# Shaping a nanobody against an acyl carrier protein

A loop proline, presenting its ring beside the hydrophobic side chains of a neighbouring helix, is the most distinctive residue of this site. The target is an acyl carrier protein from Steroidobacteraceae, and the binder is a nanobody. All structures and binding effects described here are computed, and none has been tested by experiment.

Target sequence: MNTPTIEQQILNAFLQVAPDVDPAKLKPEIPFRDQFDFDSMDTLNFAIGLHQQFGIDVPETQYRELASLAKTAAFVRSALQQDGKRSTGPAAT

Starting nanobody: QVQLQESGGGLVQAGGSLRLSCAASGSIADLDSLTWYRQAPGKQREWVATMYRDFGNLYASSVEGRFTLSRDNAKNTVYLQMNSLKPEDTAVYYCNLDLRGRSYWGQGTQVTVSS

Structure prediction before any mutation:
């Protein structure tokens, strides 16, 4: 029985924002906007989806870290690792 | 020049399992990606699963939890383990290898799942 990987969860969140994208055409290292019509509203909705999926906050200043599948995976892993190191979580103040 | 050969297709009853192989004529250690597609008669080709060098394995929602990619670099082969097969999985399955900026296709292998 397979537990979804971070990569699979990111793909699932992406497809909720861009349901018409053929996943076979995704290249993880290439920015979404260079592969598809992916605008700033799509990026906002993707960040919201990542928050819902992983419980991480994505400030607008870091939206460029969500530009591709590969960058998003690195960002999510880093955010989750920081969360784990801070067992009580850092103050959001 | 890399040649790909799919194998492992056949006839199986619903609920059964098959393992497809995509064997390459050369090393796959440096693959960029390997993708399985399937195409049923009268339907568009459908993405099934992709193994990436540096991003992990991704699956279509219709097969997630039932299908698993793996590889054996010593045999230059990628496998698609297909469990809990359904009649809807009936199709010709194709592998596509992206390696060093080039794309290679196999000839396909038929999978038929009877109810």
């Amino acid at each position: 029985m397979n537990t979804p990987t971070i990569e699979q969860q990111i793909l699932n969140a992406f497809l909720q924002v861009a349901p018409d994208v053929d996943p076979a055409k995704l290249k993880p290292e290439i920015p979404f906007r260079d592969q598809f019509d992916f605008d700033s509203m799509d990026t906002l909705n993707f960040a919201i989806g990542l928050h819902q999926q992983f419980g991480i906050d994505v400030p607008e200043t870091q939206y460029r870290e969500l530009a591709s599948l590969a960058k998003t995976a690195a960002f999510v892993r880093s955010a989750l690792q920081q969360d784990g190191k801070r067992s009580t979580g850092p103050a959001a103040t | 020049q890399v040649q790909l050969q799919e194998s492992g297709g056949g006839l199986v009853q619903a609920g059964g399992s098959l393992r497809l192989s995509c064997a390459a004529s050369g090393s796959i250690a440096d693959l960029d990606s390997l993708t399985w597609y399937r195409q049923a008669p009268g339907k568009q080709r459908e993405w099934v699963a992709t193994m990436y060098r540096d991003f992990g394995n991704l699956y279509a929602s219709s097969v997630e939890g039932r299908f698993t990619l793996s590889r054996d670099n010593a045999k230059n082969t990628v496998y698609l383990q297909m469990n809990s097969l359904k009649p809807e999985d009936t199709a010709v399955y194709y592998c596509n290898l992206d390696l060093r900026g080039r794309s290679y296709w196999g000839q396909g292998t038929q999978v038929t799942v009877s109810s």

Numbering runs sequentially along each chain, not by an antibody scheme. The target's proline is Pro28, and the site also includes helical residues Glu7, Gln8, Leu11, Pro23, Ala24, Leu69, Ala70 and Ala73. The nanobody meets it mainly with CDR2 and framework residues. Each candidate carries one nanobody edit and is compared with the working design, the best so far.

## 1. F55W

The nanobody's Phe55, in CDR2, rests against the target's Glu7, Pro28, Leu69, Ala70 and Ala73. Replacing it with tryptophan is predicted to diminish binding.

Trp55 touches the same residues. Elsewhere, the nanobody's Thr35 gains contact with the target's Ala24, and its Tyr52 hydrogen-bonds to the backbone of the target's Pro23. The contacts do not explain the loss, though the larger ring may fit this largely nonpolar patch less comfortably.

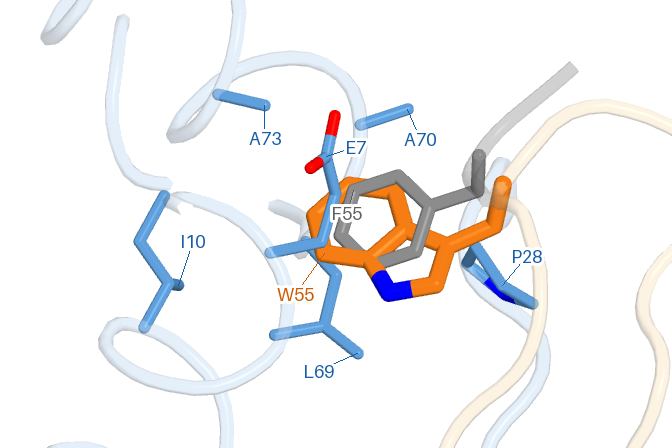
F55W beside the target's Glu7, Pro28, Leu69, Ala70 and Ala73, with the old side chain gray, the new one orange and target residues blue. Here and below, any dashes link polar atoms that lie close in one sampled model; the text counts only contacts that most of the models share.

## 2. F55Y

Tyrosine adds just a hydroxyl to the Phe55 ring that lies against the target's Pro28 and Leu69. The modelled interaction gets much weaker.

The candidate has no reliable binding pose, so its contacts are unknown. A hydroxyl needs room and a hydrogen-bond partner, and this patch may offer neither.

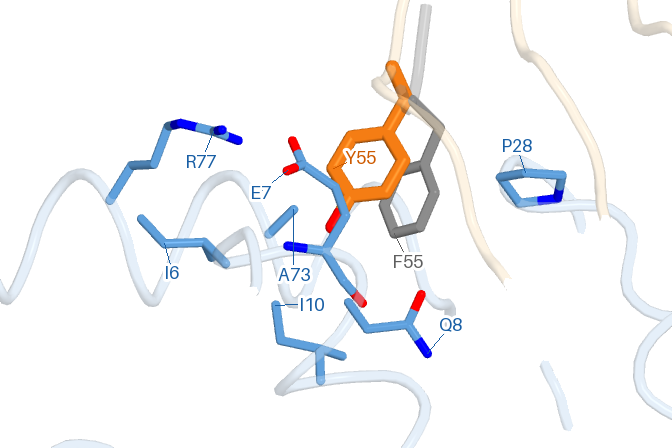
F55Y laid onto the earlier design's pose, near the target's Glu7, Ile10, Pro28, Ala73 and Arg77.

## 3. N57S

Asn57, in CDR2, only grazes the target's Thr5 and Gln8. With serine here, predicted binding is essentially unchanged, and the edit is not kept.

Ser57 still brushes Gln8, and the nanobody's framework Glu64 gains contact with the target's Pro4. The asparagine side chain seems to contribute little.

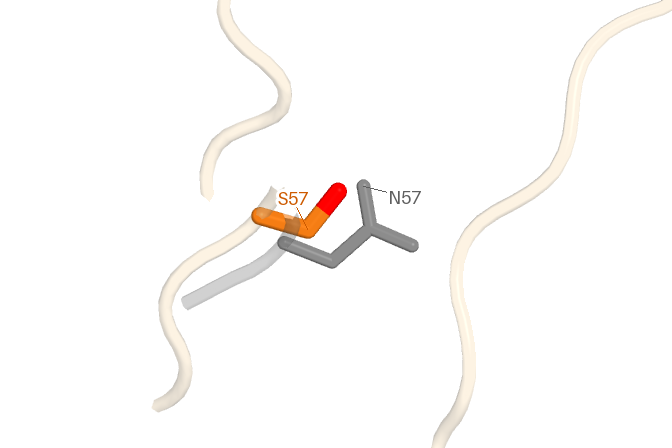
N57S, with no target residue close enough to be drawn.

## 4. F55K

This candidate puts a flexible, positively charged lysine where Phe55 meets the target's Glu7 and its nonpolar neighbours. Predicted binding is sharply reduced.

No dependable pose emerges. Although Glu7 offers an opposite charge, the rest of the patch is hydrophobic, and lysine probably cannot replace the ring's broad, flat surface.

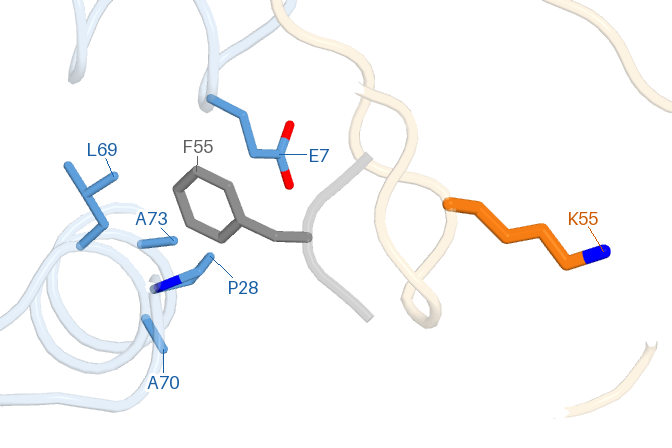
F55K laid onto the earlier design's pose, beside the target's Glu7, Pro28, Leu69, Ala70 and Ala73.

## 5. N57P

Proline replaces Asn57, which lightly touches the target's Thr5 and Gln8. The edit is predicted to boost binding, and this candidate becomes the working design.

Pro57 merely brushes Gln8, while the nanobody's Glu64 reaches the target's Pro4. Serine produced that same contact with no benefit, so it is unlikely to explain the gain. More plausibly, proline's restricted backbone helps hold CDR2 in a shape suited to the site.

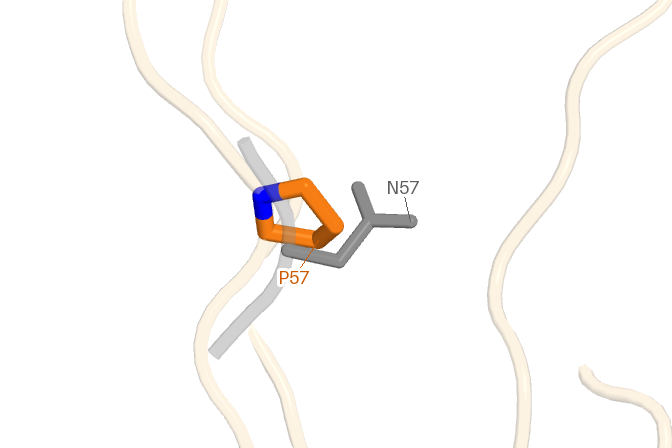
N57P, with no target residue near enough to appear.

## 6. T35E

Thr35, assigned here to CDR1, makes marginal contact with the target's Ala24. Changing it to glutamate greatly weakens the modelled interaction.

The complex cannot be modelled with confidence. Alanine offers nothing to balance a charge, so a longer, acidic side chain may be crowded here and cut off from water.

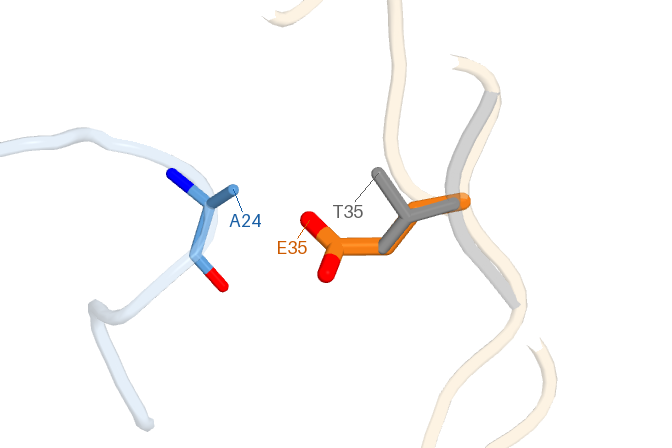
T35E laid onto the earlier design's pose, near the target's Ala24.

## 7. Y59W

Tyr59, in CDR2, hydrogen-bonds through its backbone to the target's Gln8 and also lies against that residue. With tryptophan in its place, predicted binding is reduced.

The hydrogen bond survives, but the packing against Gln8 goes, as does the contact between the nanobody's Glu64 and the target's Pro4. The nanobody's Asp54 also comes near the target's Glu29, another negative charge. The bulkier ring may shift the binder unfavourably.

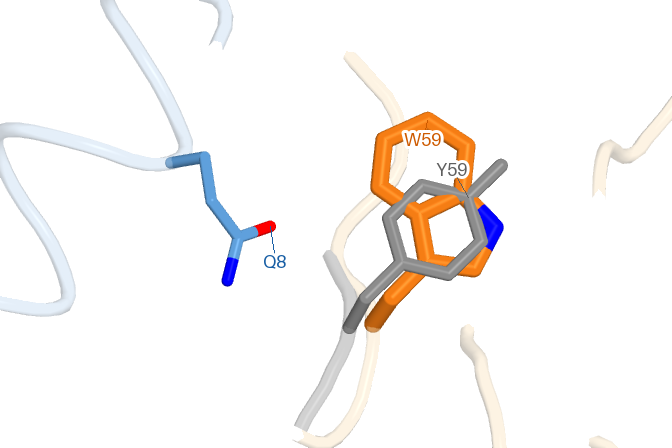
Y59W beside the target's Gln8.

## 8. T50N

Thr50, in CDR2, just reaches the target's Ala24. An asparagine here is predicted to diminish binding substantially.

Asn50 grazes the target's Pro23 and Ala24. The nanobody's Thr35 gains contact with Ala24, and its Arg53 forms a salt bridge with the target's Glu29, while its Tyr59 and Glu64 lose their packing against Gln8 and Pro4, respectively. A polar amide may be ill suited to this nonpolar spot, and a new salt bridge is no guarantee of a better design.

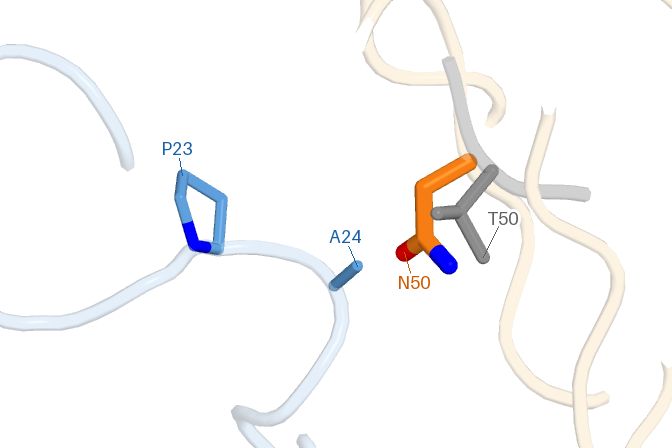
T50N near the target's Pro23 and Ala24.

## 9. R100G

Arg100, in CDR3, has no consistent contact with the target. Cutting it back to glycine leaves predicted binding about the same, and the working design keeps arginine.

Gly100 makes no lasting contact either. CDR3 often dominates nanobody interfaces, but this position appears to lie outside this one.

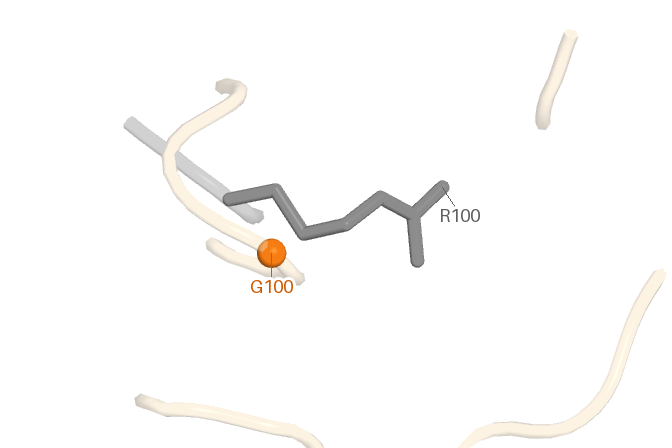
R100G, with no target residue close enough to be shown.

## 10. L58H

Leu58, in CDR2, sits against the target's Glu7 and Leu11. When histidine takes its place, the modelled interaction gets far weaker.

No trustworthy pose is found. Leucine against leucine is a natural hydrophobic pairing, which a flat, polar imidazole probably cannot reproduce.

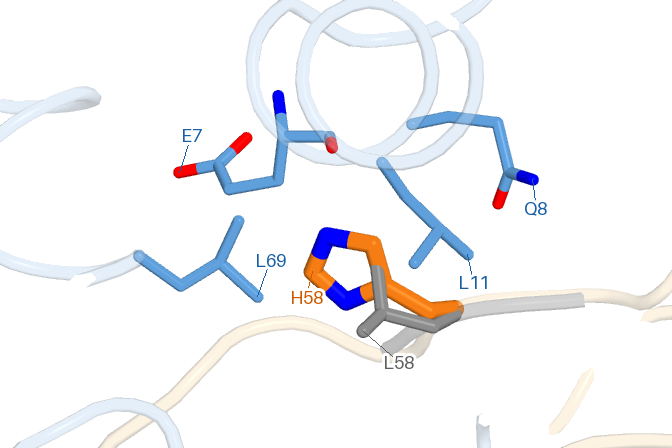
L58H laid onto the earlier design's pose, among the target's Glu7, Gln8, Leu11 and Leu69.

## 11. Y59L

Leucine replaces Tyr59, which meets the target's Gln8 through both packing and a backbone hydrogen bond. Predicted binding holds roughly steady, and the edit is not carried forward.

Leu59 retains the hydrogen bond and loses the packing. Neither that packing nor an aromatic ring seems essential here.

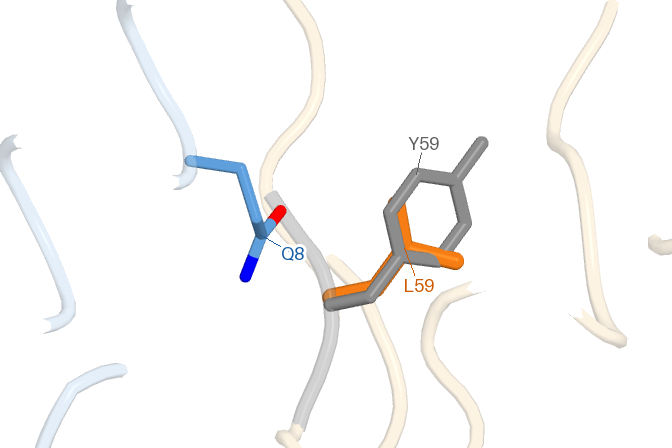
Y59L next to the target's Gln8.

## 12. Y59N

This time Tyr59, the partner of the target's Gln8, gives way to a small, polar asparagine. The change is predicted to diminish binding.

Asn59 keeps the backbone hydrogen bond and loses the packing, exactly as leucine does, so contacts cannot explain the difference. Taken together, the variants suggest that a moderately sized side chain with substantial nonpolar surface supports this stretch of the nanobody best.

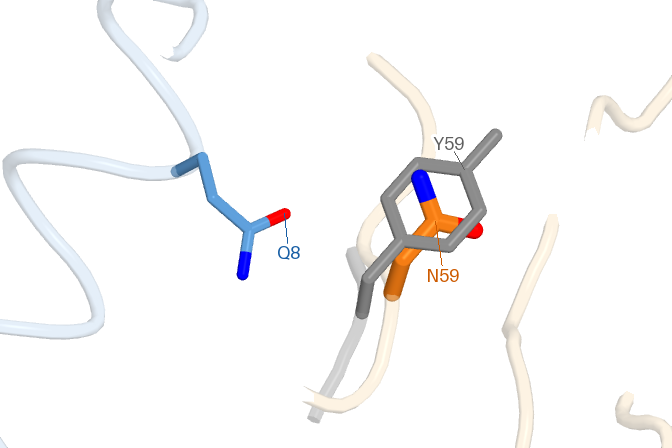
Y59N alongside the target's Gln8.

## 13. L58R

Arginine brings length and positive charge to the place where Leu58 contacts the target's Glu7 and Leu11. Predicted binding is greatly reduced.

As with histidine, the pose is too uncertain to interpret. Any attraction to Glu7 seems unable to make up for losing a compact hydrophobic partner for Leu11.

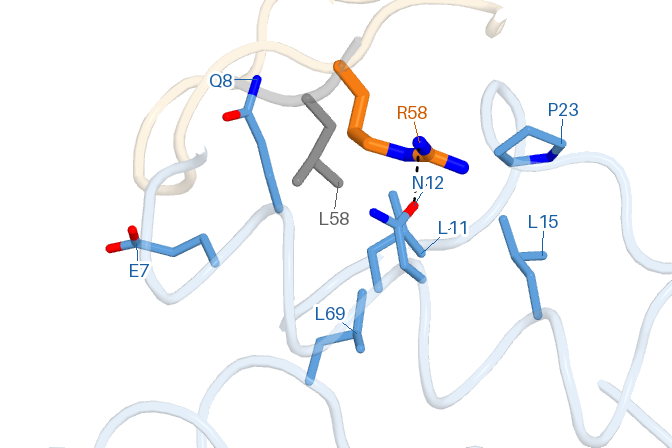
L58R laid onto the earlier design's pose, near the target's Glu7, Gln8, Leu11, Leu15 and Leu69.

## 14. G56P

Gly56, in CDR2, only skims the target's Glu7. With proline here, directly before Pro57, the modelled interaction gets stronger. The working design now carries G56P/N57P.

Pro56 settles against Glu7, while the nanobody's Tyr59 loses its packing against the target's Gln8. The ring adds contact surface, and exchanging the most flexible residue for the most constrained may further steady the loop. Either effect could account for the gain.

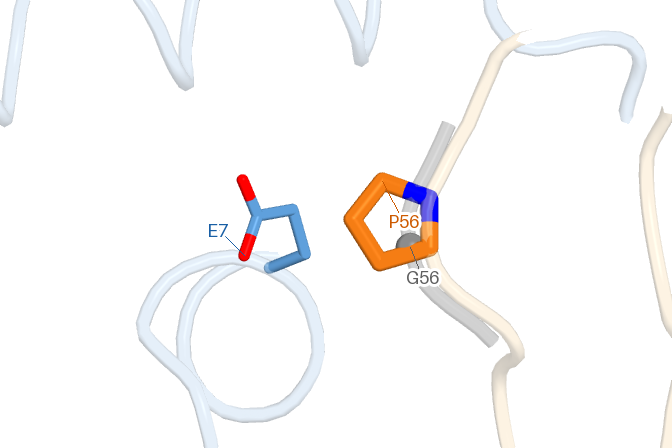
G56P beside the target's Glu7.

## 15. L31F

Leu31, in CDR1, makes no persistent contact with the target. With phenylalanine, predicted binding is effectively unchanged, so leucine stays.

Phe31 finds no steady partner either. Extra hydrophobic surface presumably offers little where it does not reach the target.

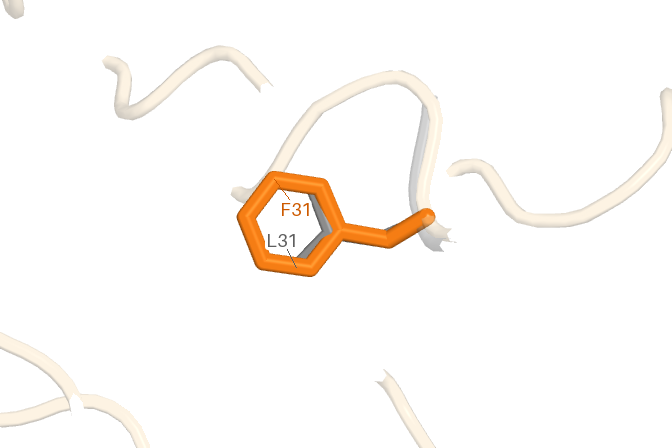
L31F, with no target residue within drawing distance.

## 16. Y52L

Tyr52, in CDR2, lies against the target's Pro28 and hydrogen-bonds to the backbone of its Leu26. Swapping in leucine makes little difference to predicted binding, and the working design retains tyrosine.

Leu52 keeps the Pro28 contact but loses the hydrogen bond. The target's Ala24 now meets the nanobody's Thr50 instead of its Tyr37 and Trp47. The hydrogen bond appears dispensable, at least with this rearrangement, and covering Pro28 may matter more.

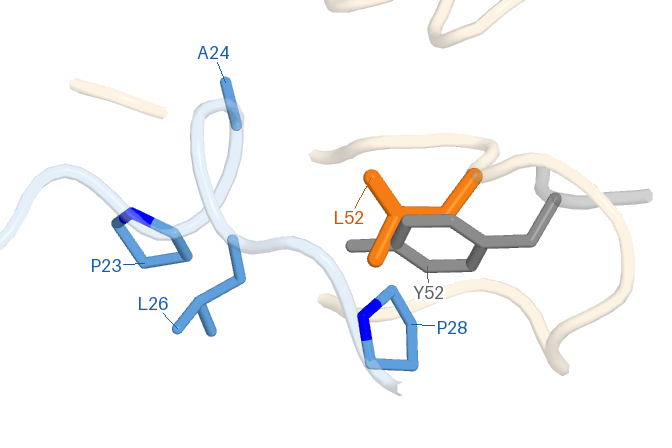
Y52L near the target's Pro23, Ala24, Leu26 and Pro28.

## 17. F55E

Glutamate replaces Phe55 against the target's Glu7, Pro28, Leu69, Ala70 and Ala73. The modelled interaction gets weaker, and the edit is dropped.

Glu55 holds no stable contact. The nanobody's Pro56 loses the target's Glu7, and its Thr50 takes over from Tyr37 at the target's Ala24. Its Tyr52 gains contact with the target's Lys27 and a hydrogen bond to Glu29. An acid likely suits neither the nonpolar patch nor the negative Glu7, although the new contacts may soften the loss.

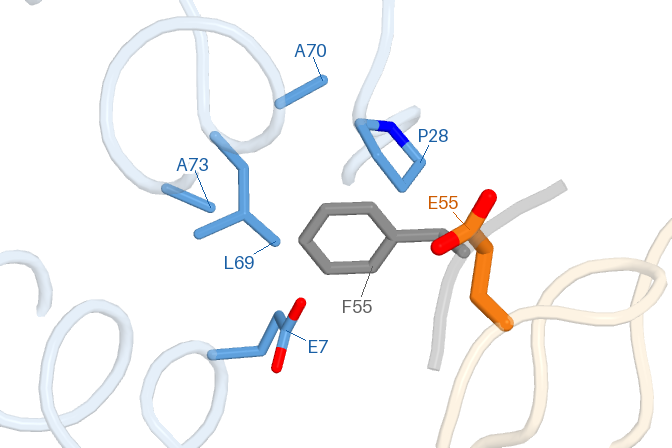
F55E beside the target's Glu7, Pro28, Leu69, Ala70 and Ala73.

## The resulting design

The best design overall is G56P/N57P. Its predicted binding is greatly improved over the starting nanobody, and its interface is modelled with confidence.

Final nanobody: QVQLQESGGGLVQAGGSLRLSCAASGSIADLDSLTWYRQAPGKQREWVATMYRDFPPLYASSVEGRFTLSRDNAKNTVYLQMNSLKPEDTAVYYCNLDLRGRSYWGQGTQVTVSS

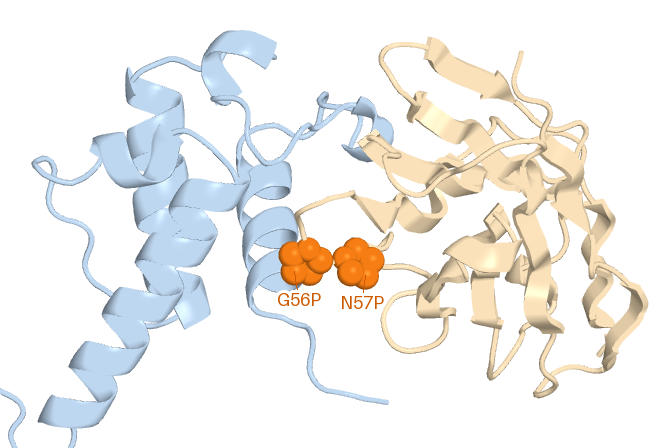
The whole final complex, with the target pale blue, the nanobody pale orange and the side chains that differ from the start as orange spheres.

## What this target wants from a binder

The predictions favor a hydrophobic CDR2 core. Nanobody position 55 is best as phenylalanine, against the target's Glu7, Pro28, Leu69, Ala70 and Ala73, and position 58 as leucine, against Glu7 and Leu11. Between them, prolines at 56 and 57 are favored, probably in part because they stiffen the loop.

Around this core, position 52 covers the target's Pro28 and position 59 offers a backbone hydrogen bond to its Gln8, with tyrosine or leucine acceptable at each. The framework completes the modelled interface, although no edit probes it: Trp47 meets the target's Leu11, Pro23 and Ala24, Tyr37 meets Ala24, and Glu64 meets Pro4 and Gln8. The edits at nanobody positions 31 and 100 have little predicted effect.

The predictions argue against charge or added polarity at 55 and 58, a larger ring at 55, and tryptophan or asparagine at 59. Near the target's Ala24, they favor keeping the small threonines at nanobody positions 35 and 50 over glutamate and asparagine, respectively.